User: What is the target, and where does the binder sit? Here are the sequences.

Target: MKSLGVDKLDNKDINQIACHGRINILKRLADEIADSYEIEIVKEPSPVLIMMRVEESVENTIFNAGEIFAIECEVKVNGVSGFACIINENEYERAYYAALLSAVFKTNSPLNNRQLKALKKELDNINRKRCLEFGAIKSTRVKFEVMKA

Starting binder: SDLEVISQLITIIYLIFRQARKKGIDLSDYERELEELKREYERLAERAKTAGGAEREELRREVRELLEKVKELLREANEAVKEGVEELKRANN

Expert: The target is PhnG, a phosphonate C-P lyase system protein from Candidatus Methanoliparum. Its site spans two helices, around Ala34 and Tyr96, and a strand from Ile39 to Val42, with adjoining loops. The 93-residue minibinder meets it with helices 1 and 3. All structures and effects on binding here come from computation, not experiment. Each step mutates the template, meaning the best design so far.

User: What happens with p.Ser1Tyr?

Expert: The binder's Ser1, in a terminal loop, only grazes target Asn90. The mutation brings a predicted loss. Tyr1 rests against target Glu89 and Asn90, but binder Val5 loses Asn90, so the ring may displace a more useful contact.

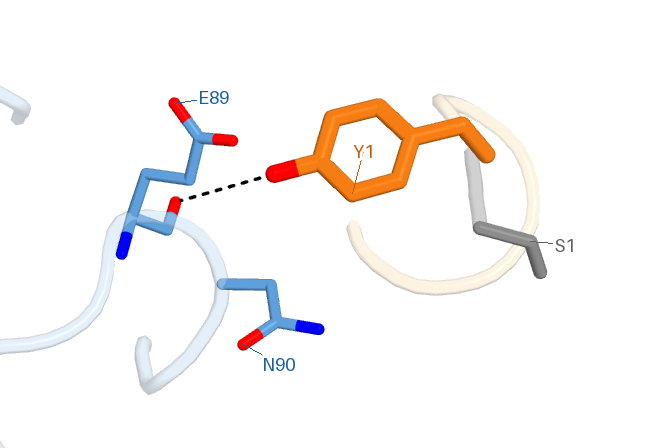
The mutation p.Ser1Tyr, with the old side chain in gray, the new one in orange, and target Glu89 and Asn90 in blue. Here and below, any dashes link polar atoms that lie close in one sampled model; the discussion ignores those that don't recur across predictions.

User: And p.Leu15Ala with p.Lys22Leu?

Expert: Both lie in helix 1. Leu15 touches target Tyr96, while Lys22 hydrogen-bonds to the target's Ala34 backbone and forms a salt bridge with Asp35. The predicted loss is large, and no reliable pose emerges. Reduced packing or missing polar bonds could be responsible; this step cannot separate them.

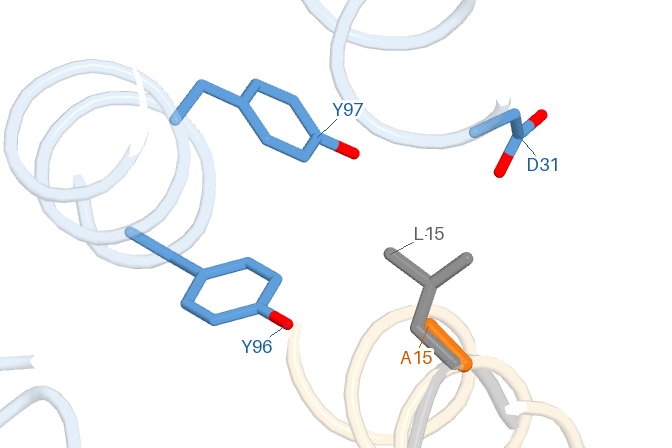
The mutation p.Leu15Ala, overlaid on the earlier pose, with target Asp31, Tyr96 and Tyr97.

User: What about p.Leu15Phe with p.Leu74Phe?

Expert: Leu15 again starts against target Tyr96, and Leu74, in helix 3, against target Glu44. The pair gives a predicted gain and becomes the template. Phe15 reaches Ala30, Asp31, Ala34, Tyr96 and Tyr97, spanning both target helices, while Phe74 covers target Ile41, Glu44 and Pro45. Binder Arg18 now touches target Ala34, and binder Lys22 bonds to the target's Tyr37 backbone. The broad rings probably fill space better, though neither can be credited alone here.

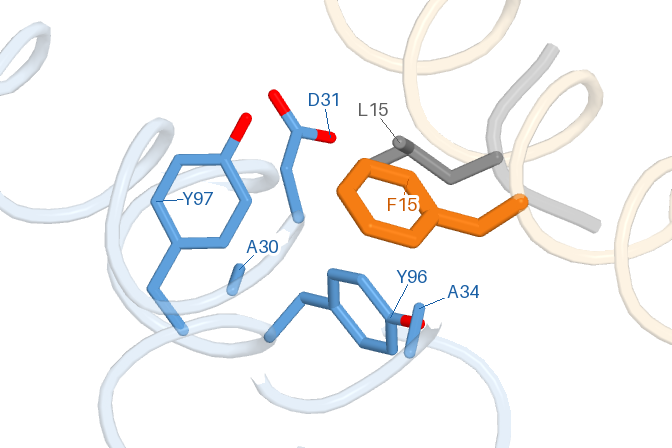
The mutation p.Leu15Phe, with target Ala30, Asp31, Ala34, Tyr96 and Tyr97.

User: How does p.Glu42Leu fare?

Expert: The binder's Glu42, in helix 2, has no lasting target contact. A large predicted loss follows, with no dependable placement of the binder. Interface contacts do not explain it.

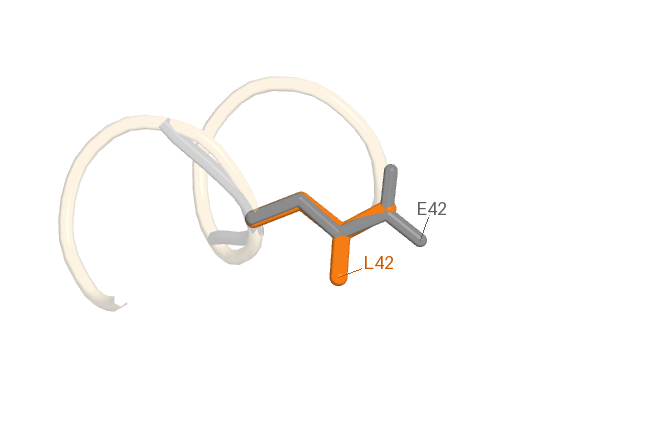
The mutation p.Glu42Leu, overlaid on the earlier pose, with no target residue near enough to draw.

User: What do p.Phe15Asn and p.Gln19Lys do together?

Expert: Phe15 bridges the target helices, and Gln19, a turn along helix 1, lies against target Glu38 and Ile39. Together the mutations cause a large predicted loss. Asn15 merely brushes target Lys27 and Asp31. Lys19 bonds to the target backbone at Ala34 and Tyr37, while binder Lys22 loses those same bonds. Lost ring packing and competition between the lysines may both contribute, despite new polar contacts elsewhere.

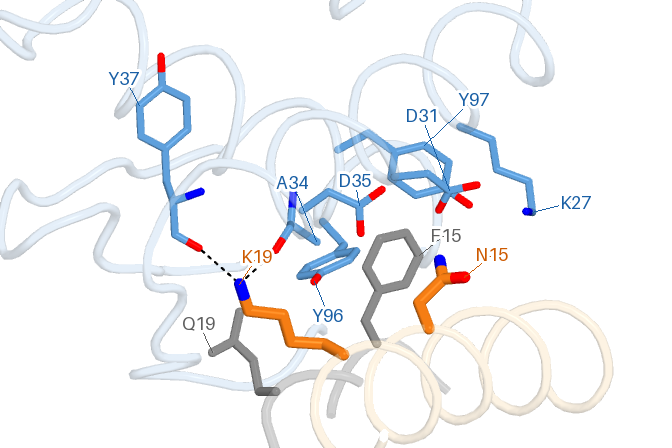
The mutations p.Phe15Asn and p.Gln19Lys, with target Lys27, Asp31, Ala34, Asp35, Tyr37, Tyr96 and Tyr97.

User: And p.Gln19Leu?

Expert: The template's Gln19 still touches target Glu38 and Ile39. Here the predicted loss is large, leaving no trustworthy pose. Glutamine's amide can bond to exposed target backbone, as it does at Ala34 in the starting design, and leucine's inability to do so may matter.

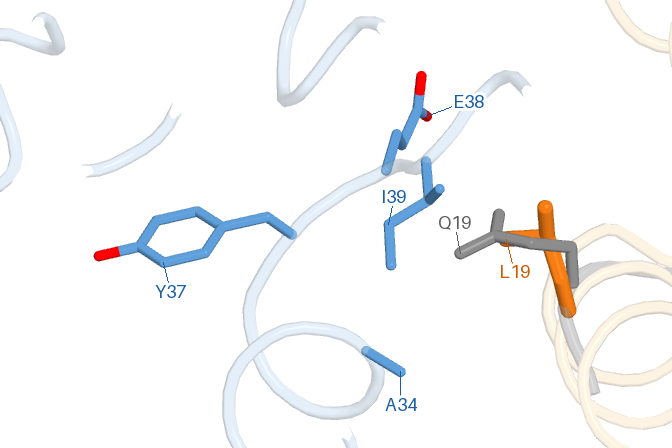
The mutation p.Gln19Leu, overlaid on the earlier pose, with target Ala34, Tyr37, Glu38 and Ile39.

User: What comes of p.Arg43Glu?

Expert: Arg43, in binder helix 2, makes no persistent contact with the target. Reversing its charge yields a predicted gain, and Glu43 joins the template. It makes no persistent contact either, so any cause is presumably indirect, perhaps involving charge balance within the binder.

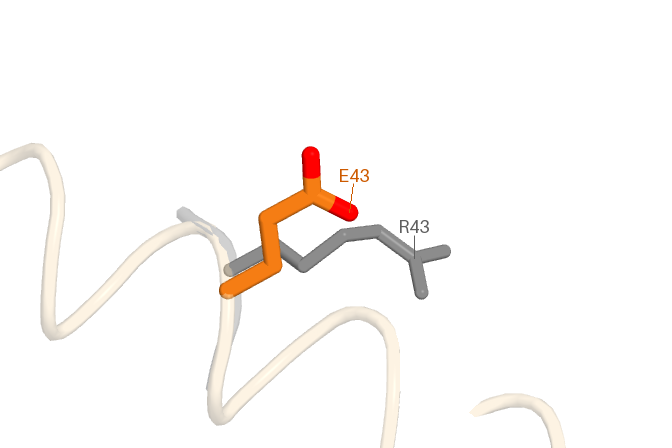
The mutation p.Arg43Glu, with no target residue near enough to draw.

User: What about p.Thr11Val with p.Ala48Ser?

Expert: Thr11, in helix 1, touches target Glu93; Ala48, in helix 2, has no regular target partner. The result is a large predicted loss, and the pose becomes uncertain. Valine removes a hydroxyl beside a charged residue, and serine favors helices less than alanine does, but either mutation could be responsible.

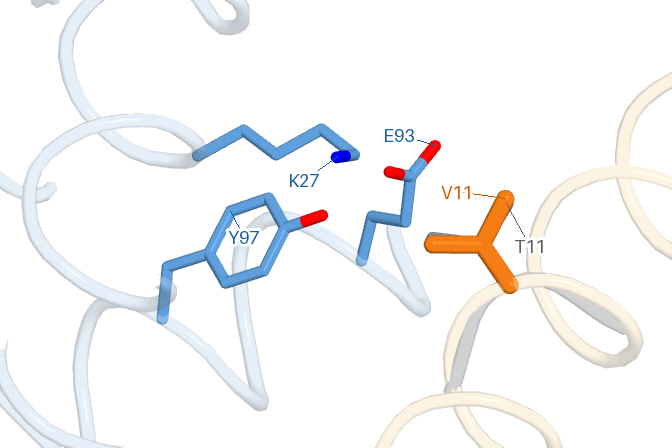
The mutation p.Thr11Val, overlaid on the earlier pose, with target Lys27, Glu93 and Tyr97.

User: How does p.Ser7Asp turn out?

Expert: Ser7 sits in helix 1 without consistently touching the target. This step produces a large predicted loss. Asp7 gains no partner, and binder Arg75 loses its packing against target Glu44, which hardly explains so much. Repulsion from this acidic site is one possibility.

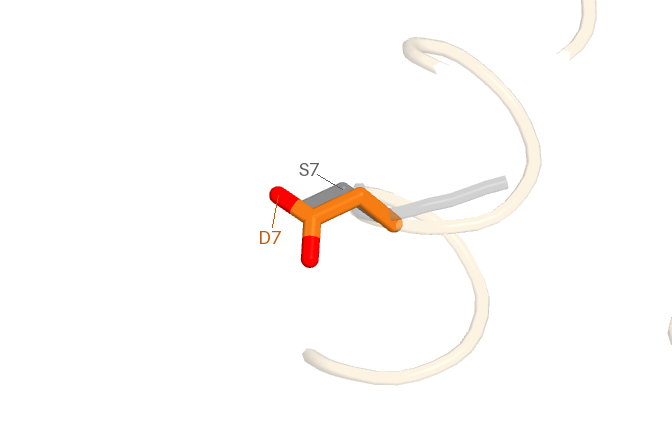
The mutation p.Ser7Asp, with no target residue near enough to draw.

User: And p.Val81Tyr?

Expert: Val81, in helix 3, has no stable target contact. There is a predicted gain, so Tyr81 enters the template. It only skims target Glu38 and Ile39. Elsewhere, binder Arg18 gains a salt bridge to target Asp35, and binder Asn78 a hydrogen bond to target Glu44, while binder Arg75 loosens against Glu44. The longer side chain may help by adjusting how the binder sits.

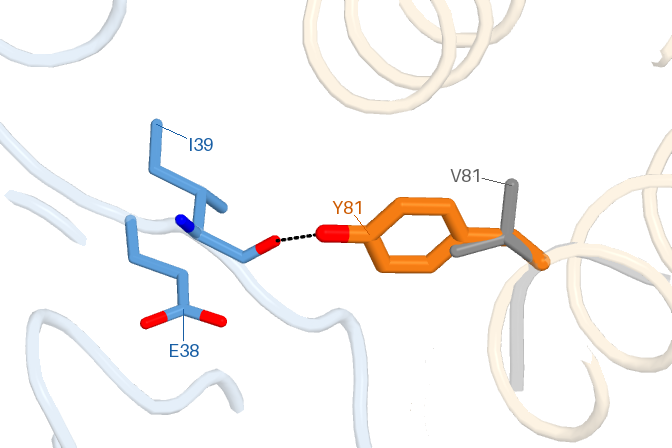
The mutation p.Val81Tyr, with target Glu38 and Ile39.

User: What happens with p.Tyr81Arg?

Expert: Tyr81 has just that light contact with target Glu38 and Ile39. Predicted binding is about unchanged, and the template keeps tyrosine. Arg81 lies against target Glu40, suggesting that reach matters more here than a ring.

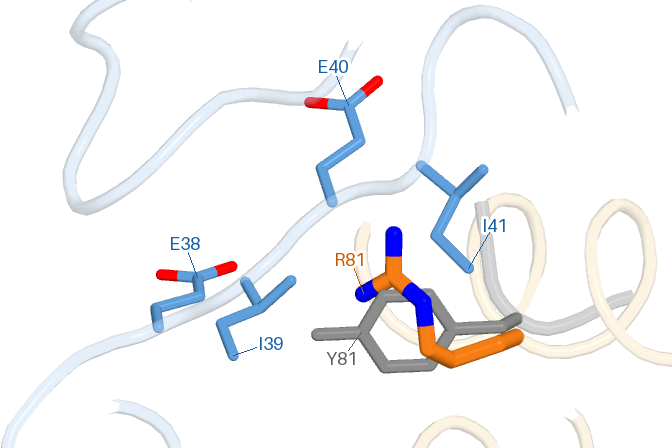
The mutation p.Tyr81Arg, with target Glu38, Ile39, Glu40 and Ile41.

User: What does p.Phe15Leu do?

Expert: Phe15 contacts target Ala30, Asp31, Ala34, Tyr96 and Tyr97. Restoring leucine means a predicted loss. Leu15 scarcely reaches Asp31 and the two tyrosines, and binder Gln19, Lys22 and Lys23 also give up contacts. This isolates the value of Phe15, whose ring probably both fills the gap and positions helix 1.

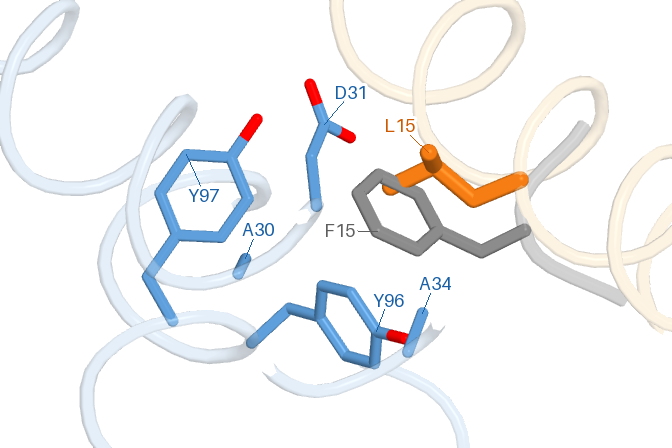
The mutation p.Phe15Leu, with target Ala30, Asp31, Ala34, Tyr96 and Tyr97.

User: How about p.Asn78Thr?

Expert: Asn78, in helix 3, hydrogen-bonds to the target's Ile41 backbone and to Glu44. A predicted loss results. Thr78 only brushes Ile41, and binder Lys82 loses its own bond to that backbone. Threonine is probably too short to replace the amide along the strand.

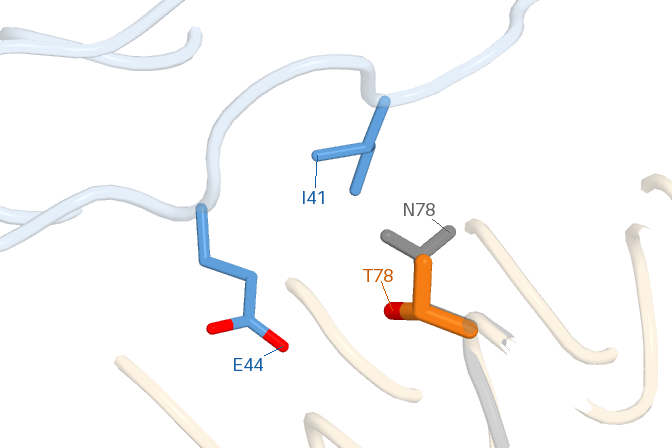
The mutation p.Asn78Thr, with target Ile41 and Glu44.

User: And p.Arg75Leu?

Expert: Arg75, in helix 3, grazes target Glu44. The prediction is essentially level, so arginine stays. Leu75 settles against Glu44, while binder Asn78 loses its bond to that residue. These changes may offset each other, or both may be minor.

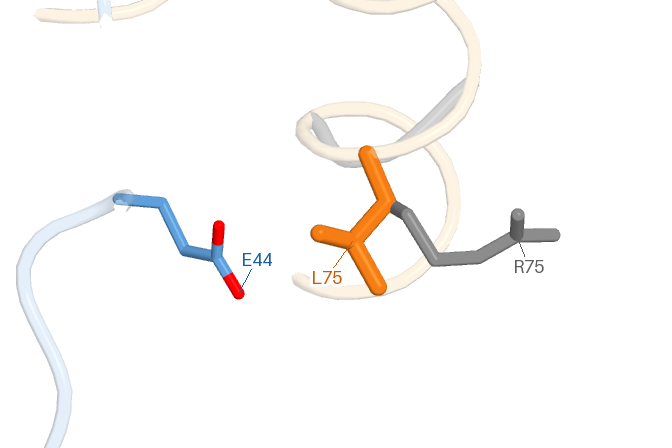
The mutation p.Arg75Leu, with target Glu44.

User: What comes of p.Lys22Ala?

Expert: The binder's Lys22 bonds to the target backbone at Ala34 and Tyr37. Shortening it brings a large predicted loss, with no convincing pose. Its amino group likely secures the carbonyls at the end of the target helix, which neither alanine nor the earlier leucine can do.

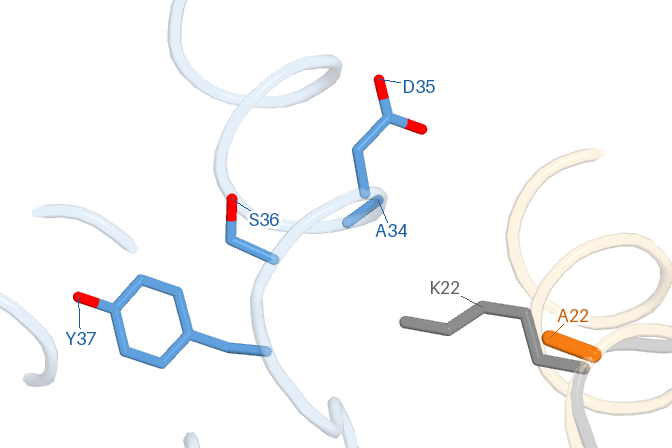
The mutation p.Lys22Ala, overlaid on the earlier pose, with target Ala34, Asp35, Ser36 and Tyr37.

User: How does p.Phe15Tyr fare?

Expert: Phe15 nestles among target Ala30, Asp31, Ala34, Tyr96 and Tyr97. No appreciable gain or loss is predicted, and phenylalanine stays. Tyr15 keeps those contacts and adds a hydrogen bond to Asp31, which may only repay the cost of taking its hydroxyl out of water.

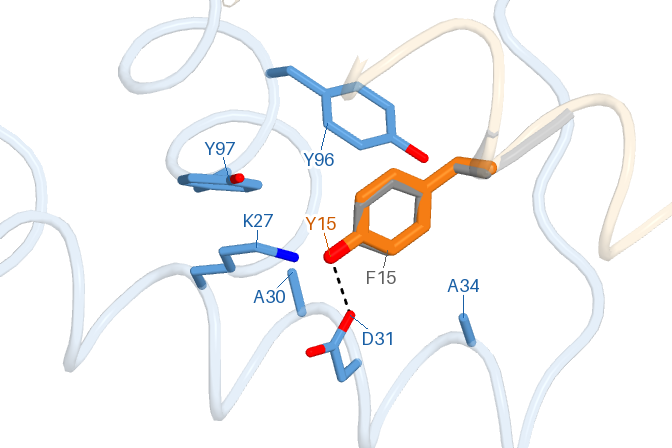
The mutation p.Phe15Tyr, with target Lys27, Ala30, Asp31, Ala34, Tyr96 and Tyr97.

User: Which design is best overall?

Expert: The template carrying p.Leu15Phe, p.Arg43Glu, p.Leu74Phe and p.Val81Tyr, which shows a large predicted gain over the start and a confidently modelled interface.

Its sequence: SDLEVISQLITIIYFIFRQARKKGIDLSDYERELEELKREYEELAERAKTAGGAEREELRREVRELLEKVKELFREANEAYKEGVEELKRANN

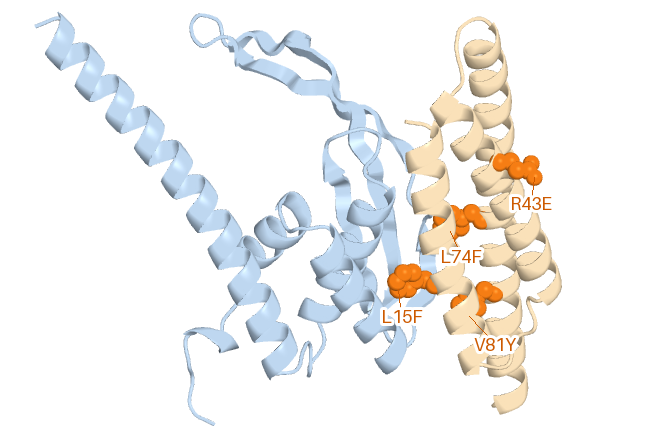
The whole final complex, with the target in pale blue, the binder in pale orange, and side chains that differ from the start as orange spheres.

User: What does this target want from a binder?

Expert: The predictions favor an aromatic ring at binder position 15, phenylalanine or tyrosine, between the target helices. They also favor polar side chains that reach the target's backbone: Gln19 to Ala34 and Ile39, Lys22 to Ala34 and Tyr37, and Asn78 to Ile41. Tyrosine or arginine suits position 81, and glutamate suits 43, for unclear reasons. Phe74 covers target Ile41, Glu44 and Pro45, though its contribution is never isolated.

Other modelled contacts go untested. Binder Val5, Gln8, Leu9 and Ile12 gather around target Tyr92, binder Arg18 and Lys23 pair with acidic target residues, and binder Lys82 bonds to the strand.

The predictions argue against leucine at 15 or 19, shortening Lys22 or Asn78, tyrosine at 1, and combining Val11 with Ser48. They also disfavor aspartate at 7 and leucine at 42, so even positions without a lasting target contact need care.